The target is a DUF1476 domain-containing protein from an unclassified Bradyrhizobium, possibly a single domain of it.

Target sequence: MTTFDKREEAFEKKFALEADLKFKAEARGNRLFALWAAEQLGLTGDAAVAYAKEQLAAVFAEGGETAVIRKITGDFAAKGLNFTPDNIRIRWREFFAEALAQLKTGG

Its site is largely helical, mixing aromatic and aliphatic side chains with charged ones. The binder is a nanobody, numbered sequentially along its chain, and residues are the binder's unless assigned to the target. All structures and binding effects are computed, not measured.

Starting design: EVQLVESGGGLVQAGESLRLSCAASGSISSFLLVGWYRQPPGKQREGVAAIDADDLIIYAESVKGRFAISKANAKNTVYLQMNSLRPEDTAVYYCKVQSFFESYWGQGTQVTVSS

Computed backbone of the complex, before any changes:
Amino acid sequence: MTTFDKREEAFEKKFALEADLKFKAEARGNRLFALWAAEQLGLTGDAAVAYAKEQLAAVFAEGGETAVIRKITGDFAAKGLNFTPDNIRIRWREFFAEALAQLKTGG
Amino acid sequence: EVQLVESGGGLVQAGESLRLSCAASGSISSFLLVGWYRQPPGKQREGVAAIDADDLIIYAESVKGRFAISKANAKNTVYLQMNSLRPEDTAVYYCKVQSFFESYWGQGTQVTVSS
């Protein structure tokens, strides 16, 4: 194993770790957001778990940000909560920022 | 930025099995969804199976009991075990990872099931 090979391995490991941090923050942020959304809908326990599965099904069918925002906006509207898609998107970004801060402090 | 490479496709007879693999260039443990989709000839791409960051799994009804998704986070790889294959399972199979903002797709691997 040469010095060049060791440097290349270290760079690849660091790059993978930084990408992993970004995606962990997105996933944790989405989890925090999903818990908040379930709370707004009055869901707890098994009902909150079932709601999380509905969100997964929406991501499976449509993908990503659009699927999550659309589903939450629709569910809130059905419950009489007056959140726009932009309001929901802003809320998600707040949870993403919180998640990133948590991960950077060892959380 | 995340590259995905599928393998394991091929031509098989009805009733046989295949195992698809999807190797990722980065971590898959934290995506909202890692999964398999397929595009049958002349049809739109459809979901087959998915697993999320908390290991919650969804299958399309047409494959339940026959297909199994799994992942090996340490190897950045997701698998699809396909048993009891039928001609209607013929399709190009795609691996996907989904973050909140971005989707990453593989190039696809052909699965052909003959009678």
């Amino acid at each position: 194993m040469t010095t060049f090979d060791k440097r290349e391995e270290a760079f690849e490991k660091k790059f993978a770790l930084e990408a992993d941090l970004k995606f962990k923050a997105e996933a944790r942020g989405n989890r925090l957001f999903a818990l908040w959304a379930a709370e707004q809908l009055g869901l707890t326990g098994d009902a909150a778990v079932a709601y999380a599965k509905e969100q997964l099904a929406a991501v499976f069918a449509e993908g990503g940000e659009t699927a999550v925002i659309r589903k939450i906006t629709g569910d809130f509207a059905a419950k009489g909560l007056n959140f726009t898609p932009d309001n929901i998107r802003i809320r998600w970004r707040e949870f993403f920022a919180e998640a990133l801060a948590q991960l950077k402090t060892g959380g | 930025e995340v590259q995905l490479v599928e393998s394991g496709g091929g031509l098989v007879q009805a009733g046989e099995s295949l195992r698809l693999s999807c190797a990722a260039s980065g971590s898959i443990s934290s995506f909202l969804l890692v999964g398999w989709y397929r595009q049958p000839p002349g049809k739109q791409r459809e979901g087959v199976a998915a697993i999320d960051a908390d290991d919650l799994i969804i299958y399309a009804e047409s494959v339940k009991g026959r297909f199994a998704i799994s992942k090996a986070n340490a190897k950045n790889t997701v698998y699809l075990q396909m048993n009891s294959l039928r001609p209607e399972d013929t399709a190009v199979y795609y691996c996907k990872v989904q973050s909140f903002f971005e989707s990453y797709w593989g190039q696809g691997t052909q699965v052909t099931v003959s009678s």

The first trial, L56K/F101S, replaces CDR2 Leu56, which grazes target Lys53 and Leu56, and CDR3 Phe101, which lies against target Glu26, Glu65 and Trp92. Predicted affinity is far lower, and no reliable pose emerges. A lysine beside target Lys53 may be repelled, although the two substitutions cannot be separated here.

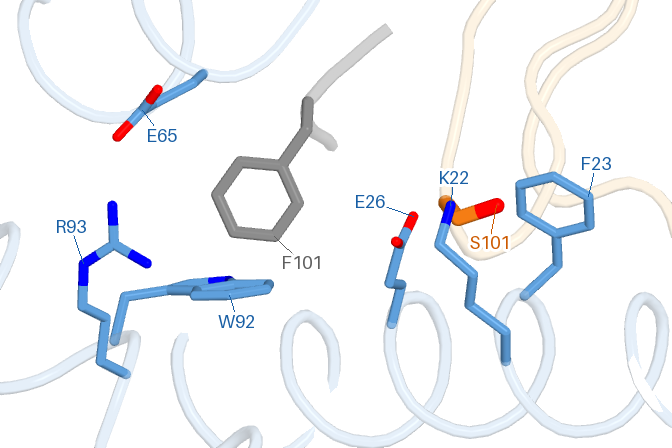
F101S laid onto the earlier pose near target Glu26, Glu65 and Trp92, with the old side chain gray, the new orange and the target's residues blue. Only one of the repeated predictions is pictured each time, with dashes for its possible hydrogen bonds; a bond that most other predictions lack is treated as absent in the text.

S29Y/F101L changes the same phenylalanine along with CDR1 Ser29, which has no stable contact. The variant is a much poorer predicted binder. The model cannot place it with confidence, leaving the cause open.

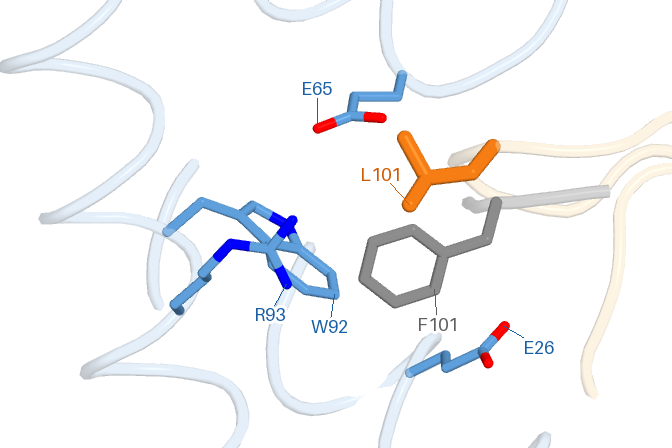
F101L laid onto the earlier pose near target Glu26, Glu65 and Trp92.

S30G/F101S again removes the ring, together with the CDR1 serine resting on target Phe23 and Lys24. The pair is predicted to improve binding and becomes the working design. Gly30 only brushes the target, while Ser101 hydrogen-bonds to target Lys22 and Glu26. A hydroxyl plausibly suits these charged neighbours, which casts suspicion on L56K in the first trial.

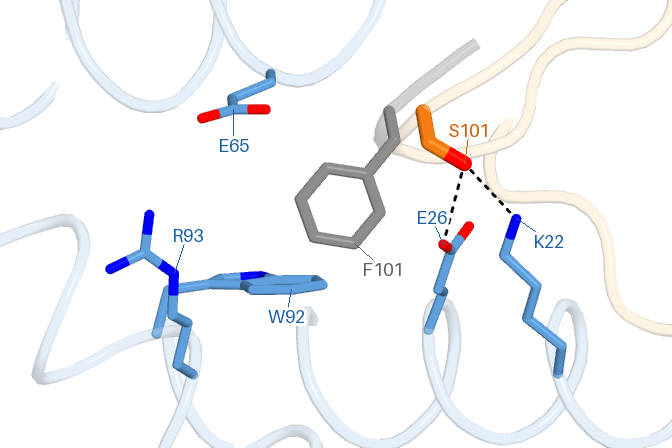
F101S beside target Lys22, Glu26 and Trp92.

A50L/F100G alters CDR2 Ala50, which touches target Phe60, and CDR3 Phe100, which sits among target Glu26, Glu65, Val68 and Trp92. The modelled interaction gets much weaker, with no dependable pose. Leucine may crowd target Phe60, and glycine would leave the ring's pocket empty.

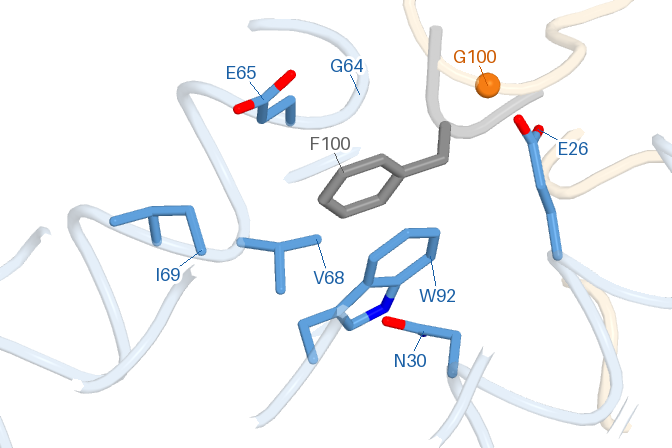
F100G laid onto the earlier pose near target Glu65, Val68 and Trp92.

G30V/A53L/F100K replaces that ring and enlarges Gly30 and CDR2 Ala53, both in light contact with target Ala27. It comes out far behind in the prediction, and its placement is uncertain. Burying a charge near target Val68 and Trp92 could be costly, as could the added bulk.

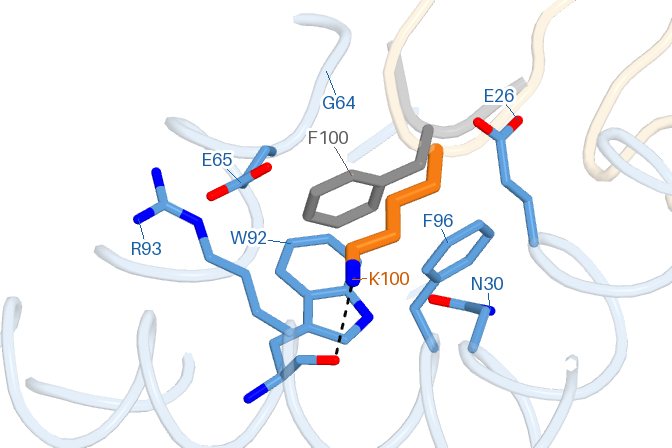
F100K near target Glu26, Glu65 and Trp92.

D54E/S99N lengthens CDR2 Asp54, salt-bridged to target Arg31, and CDR3 Ser99, which touches target Phe23 and hydrogen-bonds to target Glu26. This is predicted to impair binding severely. The new side chains reach the same partners, but both polar bonds disappear, as does the packing of Gln98 on target Gly63 and Gly64. The chemistry is similar, so fit is the likelier problem.

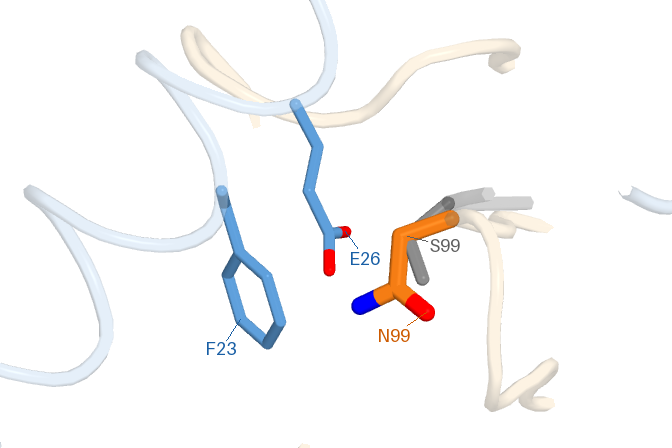
S99N beside target Phe23 and Glu26.

G26N/S99G removes that serine's side chain and changes CDR1 Gly26, which has no steady partner. Predicted affinity is higher, and both substitutions are carried forward. Asn26 hydrogen-bonds to target Asp20, while Gly99 skims target Phe23, Glu26 and Gly64. Ser101 loses its hydrogen bonds, so the new CDR1 bond or a less crowded CDR3 may more than compensate.

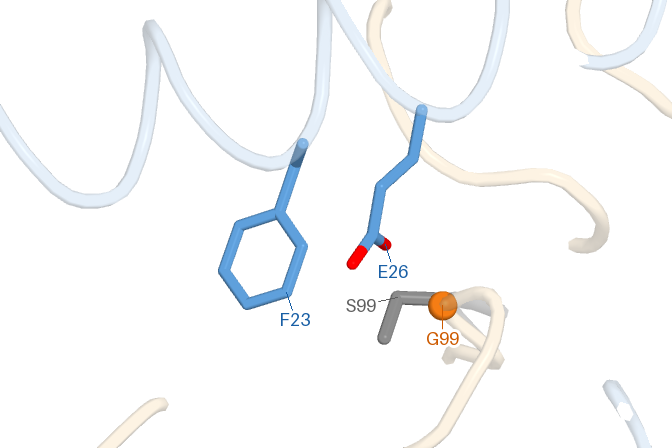
S99G beside target Phe23 and Glu26.

L33N/G99R changes this lightly contacting glycine and CDR1 Leu33, which covers target Leu56, Val59 and Phe60. The variant falls far behind in the prediction and has no trustworthy pose. An amide is probably a poor match for that hydrophobic patch, and arginine may not fit at position 99.

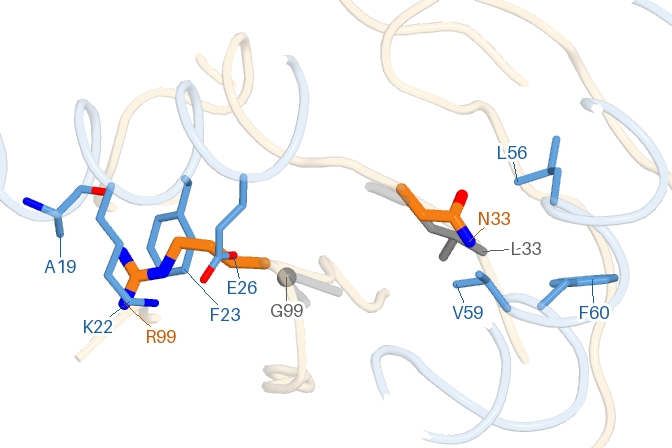
L33N/G99R laid onto the earlier pose near target Phe23, Glu26, Leu56 and Phe60.

A50L/D52N/Y104F involves Ala50 on target Phe60, CDR2 Asp52 on target Leu56, and CDR3 Tyr104 at the edge of target Phe23. The modelled interaction is much weaker, again without a secure pose. A50L has now accompanied two such losses, suggesting little room at position 50.

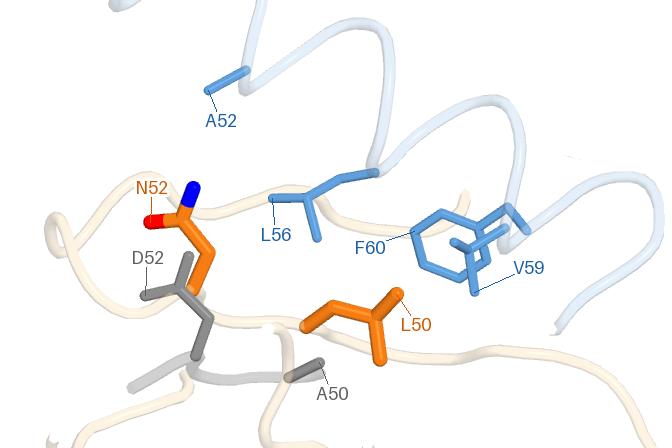
A50L/D52N near target Leu56, Val59 and Phe60.

In CDR1, S27N/F31I replaces Ser27, which grazes target Asp20 and Lys24, and Phe31, which rests on target Phe23. The result is a poorer predicted binder. Asn27 brushes only target Lys24, and Ile31 still meets target Phe23, perhaps less snugly than a second aromatic ring does.

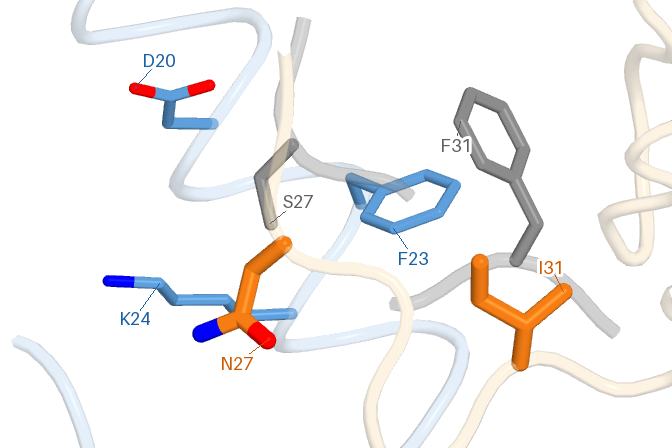
S27N/F31I beside target Asp20, Phe23 and Lys24.

S27G/A53G/F100N trims the peripheral Ser27 and Ala53 and replaces Phe100, whose contacts now include target Ile69. Predicted affinity is lower. Asn100 keeps the backbone hydrogen bonds and adds a bond to target Asn30, but no longer packs against target Glu65, Val68 or Ile69. Polar bonding seems not to replace hydrophobic filling, though the glycines may contribute.

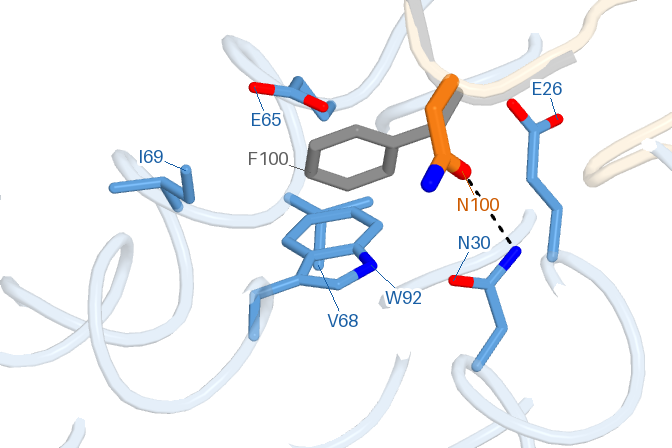
F100N among target Asn30, Val68, Ile69 and Trp92.

G30R/L32F enlarges Gly30, close to target Phe23, Lys24 and Ala27, and CDR1 Leu32, which lies on target Asn30. The modelled interaction weakens sharply. Arg30 meets target Phe23 and Phe32 meets target Glu26, Ala27 and Val59, but the binder shifts, separating Asn26 from target Asp20 and Phe31 from target Phe23. The bulk probably displaces the loop.

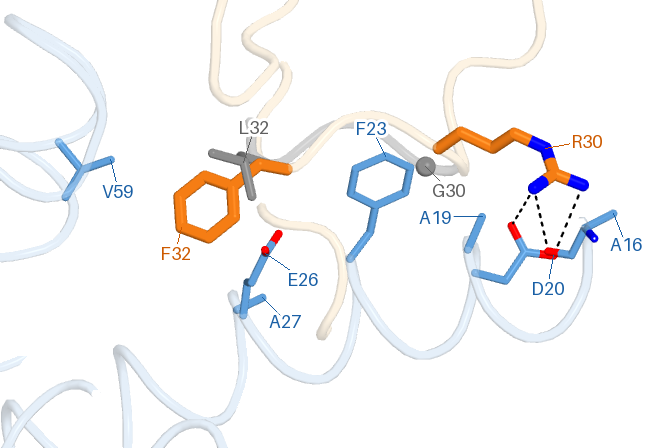
G30R/L32F near target Phe23, Glu26 and Ala27, with the old binder laid onto the new pose.

S27Y/I57M changes the lightly engaged Ser27 and CDR2 Ile57, whose backbone hydrogen-bonds to target Lys53. It is predicted to impair binding greatly. Tyr27 lies against target Lys24, Met57 lacks the backbone bond, and Gln98 rearranges its contacts. These changes do not readily explain so large a loss.

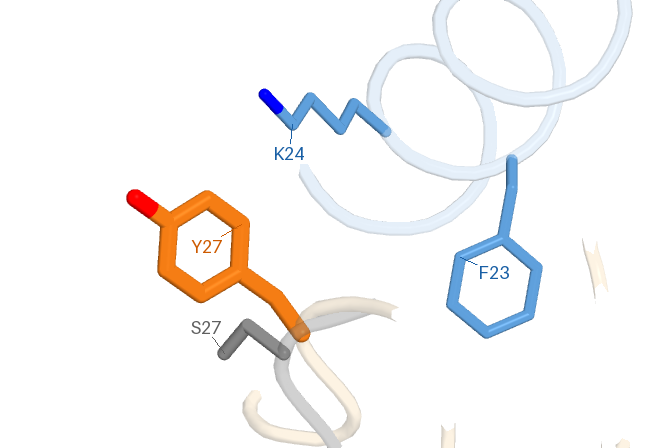
S27Y near target Phe23 and Lys24, with the old binder laid onto the new pose.

S27T/L56I alters the same serine and Leu56, now resting on target Ala52 and Lys53. Predicted affinity is essentially unchanged, and the working design stays. Thr27 touches target Asp20, and Ile56 touches target Lys53 and Leu56. These conservative changes appear to trade comparable contacts.

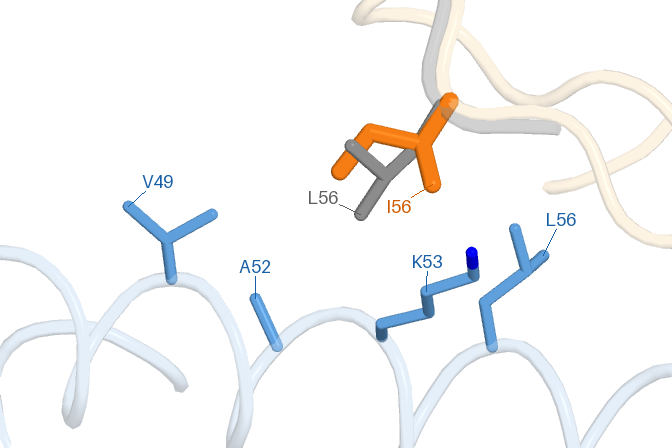
L56I beside target Ala52, Lys53 and Leu56.

D54R/Y104R replaces Asp54, still paired with target Arg31, and Tyr104, which grazes target Phe23. The variant is a far poorer predicted binder. Arg104 lies on target Phe23, but Arg54 now contacts target Ala52, and CDR3 Glu102 loses its salt bridge to target Lys22. Repulsion from target Arg31 may contribute.

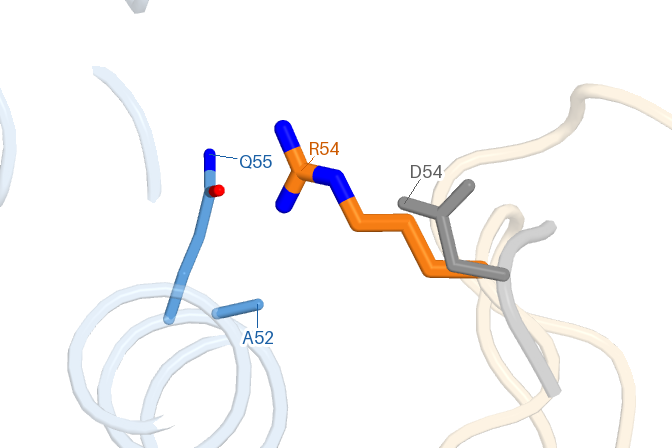
D54R near target Ala52 and Gln55, with the old binder laid onto the new pose.

D52N/I58V/E102R changes Asp52 on target Leu56, CDR2 Ile58 on target Leu56, Ala57 and Phe60, and the glutamate paired with target Lys22. It comes out ahead in the prediction and becomes the working design. Asn52 and Val58 retain their predecessors' packing, while Arg102 forms a salt bridge with target Glu26 and lies against target Phe96. Arginine plausibly suits an acid beside an aromatic ring, though no substitution is isolated.

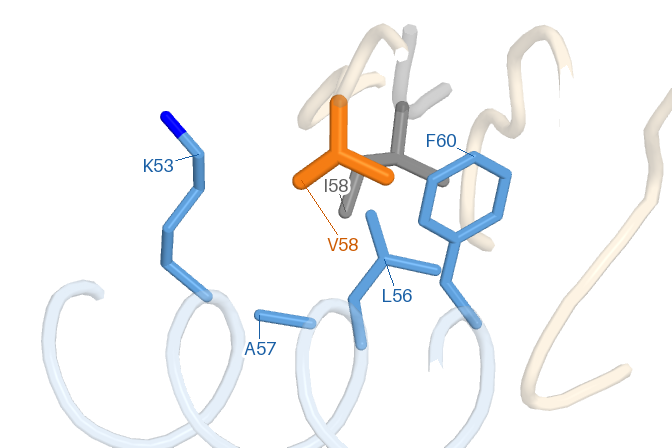
I58V beside target Leu56, Ala57 and Phe60.

L56G/I57T replaces Leu56, by now against target Val49, Ala52 and Lys53, and Ile57, which skims target Lys53 and Leu56. The modelled interaction gets stronger, and both are kept. The new residues make little contact themselves, but Asn52 gains a hydrogen bond to the backbone of target Ala52, and Asp54 reaches target Val49. Removing bulk may let CDR2 settle against the helix.

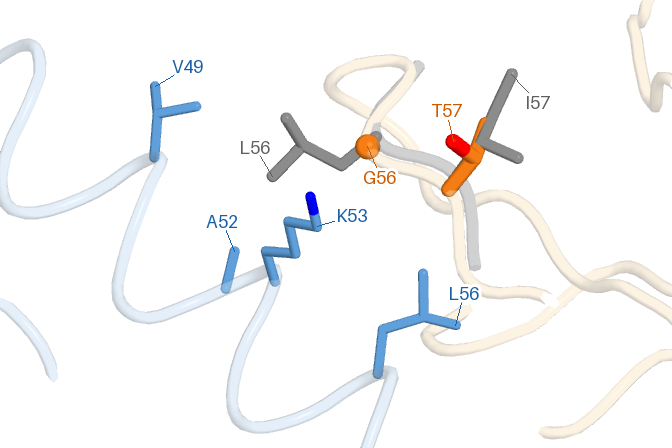
L56G/I57T near target Val49, Ala52, Lys53 and Leu56.

N26G/S101F reverts Asn26, which contacts target Asp20 and Phe23, and Ser101, now hydrogen-bonded to target Glu26 and Trp92. Predicted affinity is lower. Gly26 cannot bond to target Asp20, and Phe101 packs on target Trp92 without the hydroxyl's hydrogen bonds. Either loss could be responsible.

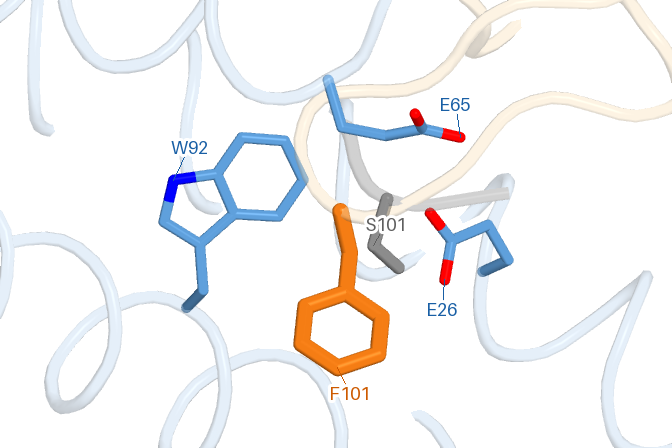
S101F beside target Glu26, Glu65 and Trp92.

N26G/G56L reverts the same asparagine along with Gly56, which just reaches target Leu56. The variant comes out far behind in the prediction. The restored leucine regains its packing, but Asn52 loses its bond to target Ala52 and Asp54 leaves target Val49. The larger drop than in the preceding trial suggests that leucine obstructs its neighbours.

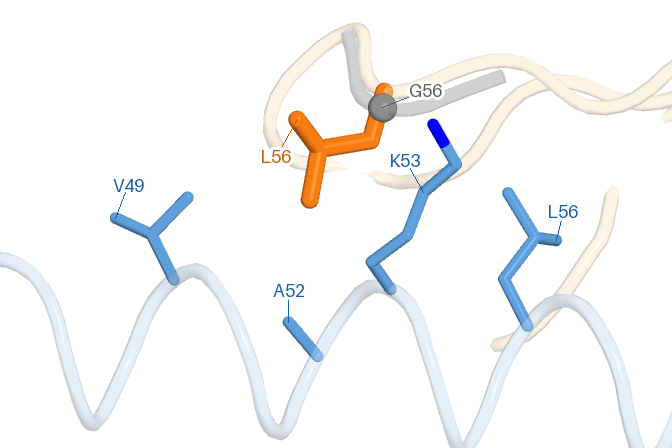
G56L beside target Val49, Ala52 and Lys53.

The best design overall carries G26N/S30G/D52N/L56G/I57T/I58V/S99G/F101S/E102R. It is a far better predicted binder than the start, with a confidently modelled interface.

Final design: EVQLVESGGGLVQAGESLRLSCAASNSISGFLLVGWYRQPPGKQREGVAAINADDGTVYAESVKGRFAISKANAKNTVYLQMNSLRPEDTAVYYCKVQGFSRSYWGQGTQVTVSS

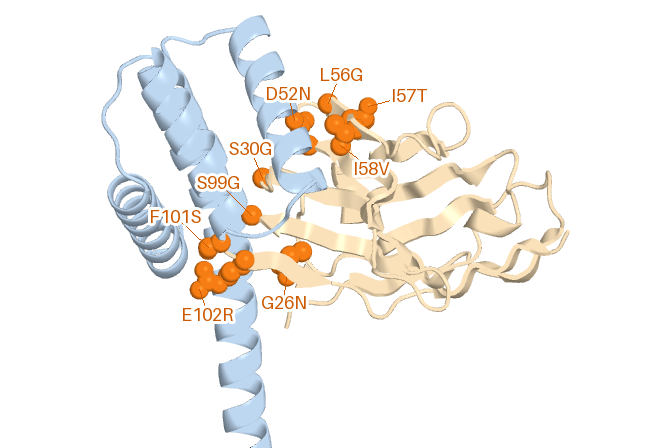
The final complex, with the target pale blue, the binder pale orange and side chains that differ from the start as orange spheres.

The predictions favor a binder that covers three hydrophobic regions of this target. Phe100 fills the pocket lined by target Phe33, Val68, Ile69, Ile88 and Trp92. Leu33, Ala50 and Val58 supply small to medium aliphatic side chains for the patch formed by target Leu56, Val59 and Phe60. Phe31 and Tyr104 bring aromatic rings to target Phe23.

Around these regions, the predictions favor well-placed polar groups: Asn26 for target Asp20, Asn52 for the backbone of target Ala52, Ser101 for target Glu26 and Trp92, and Arg102 for target Glu26, despite the like charge of target Lys22 nearby. Glycine is favored at positions 30, 56 and 99, where the loops seem to need room. The changes to avoid appear to be added bulk at those positions or at 32 and 50, loss of hydrophobicity at 33 or 100, and positive charge at 54 or 56. Because every trial combines substitutions, each of these preferences remains an inference.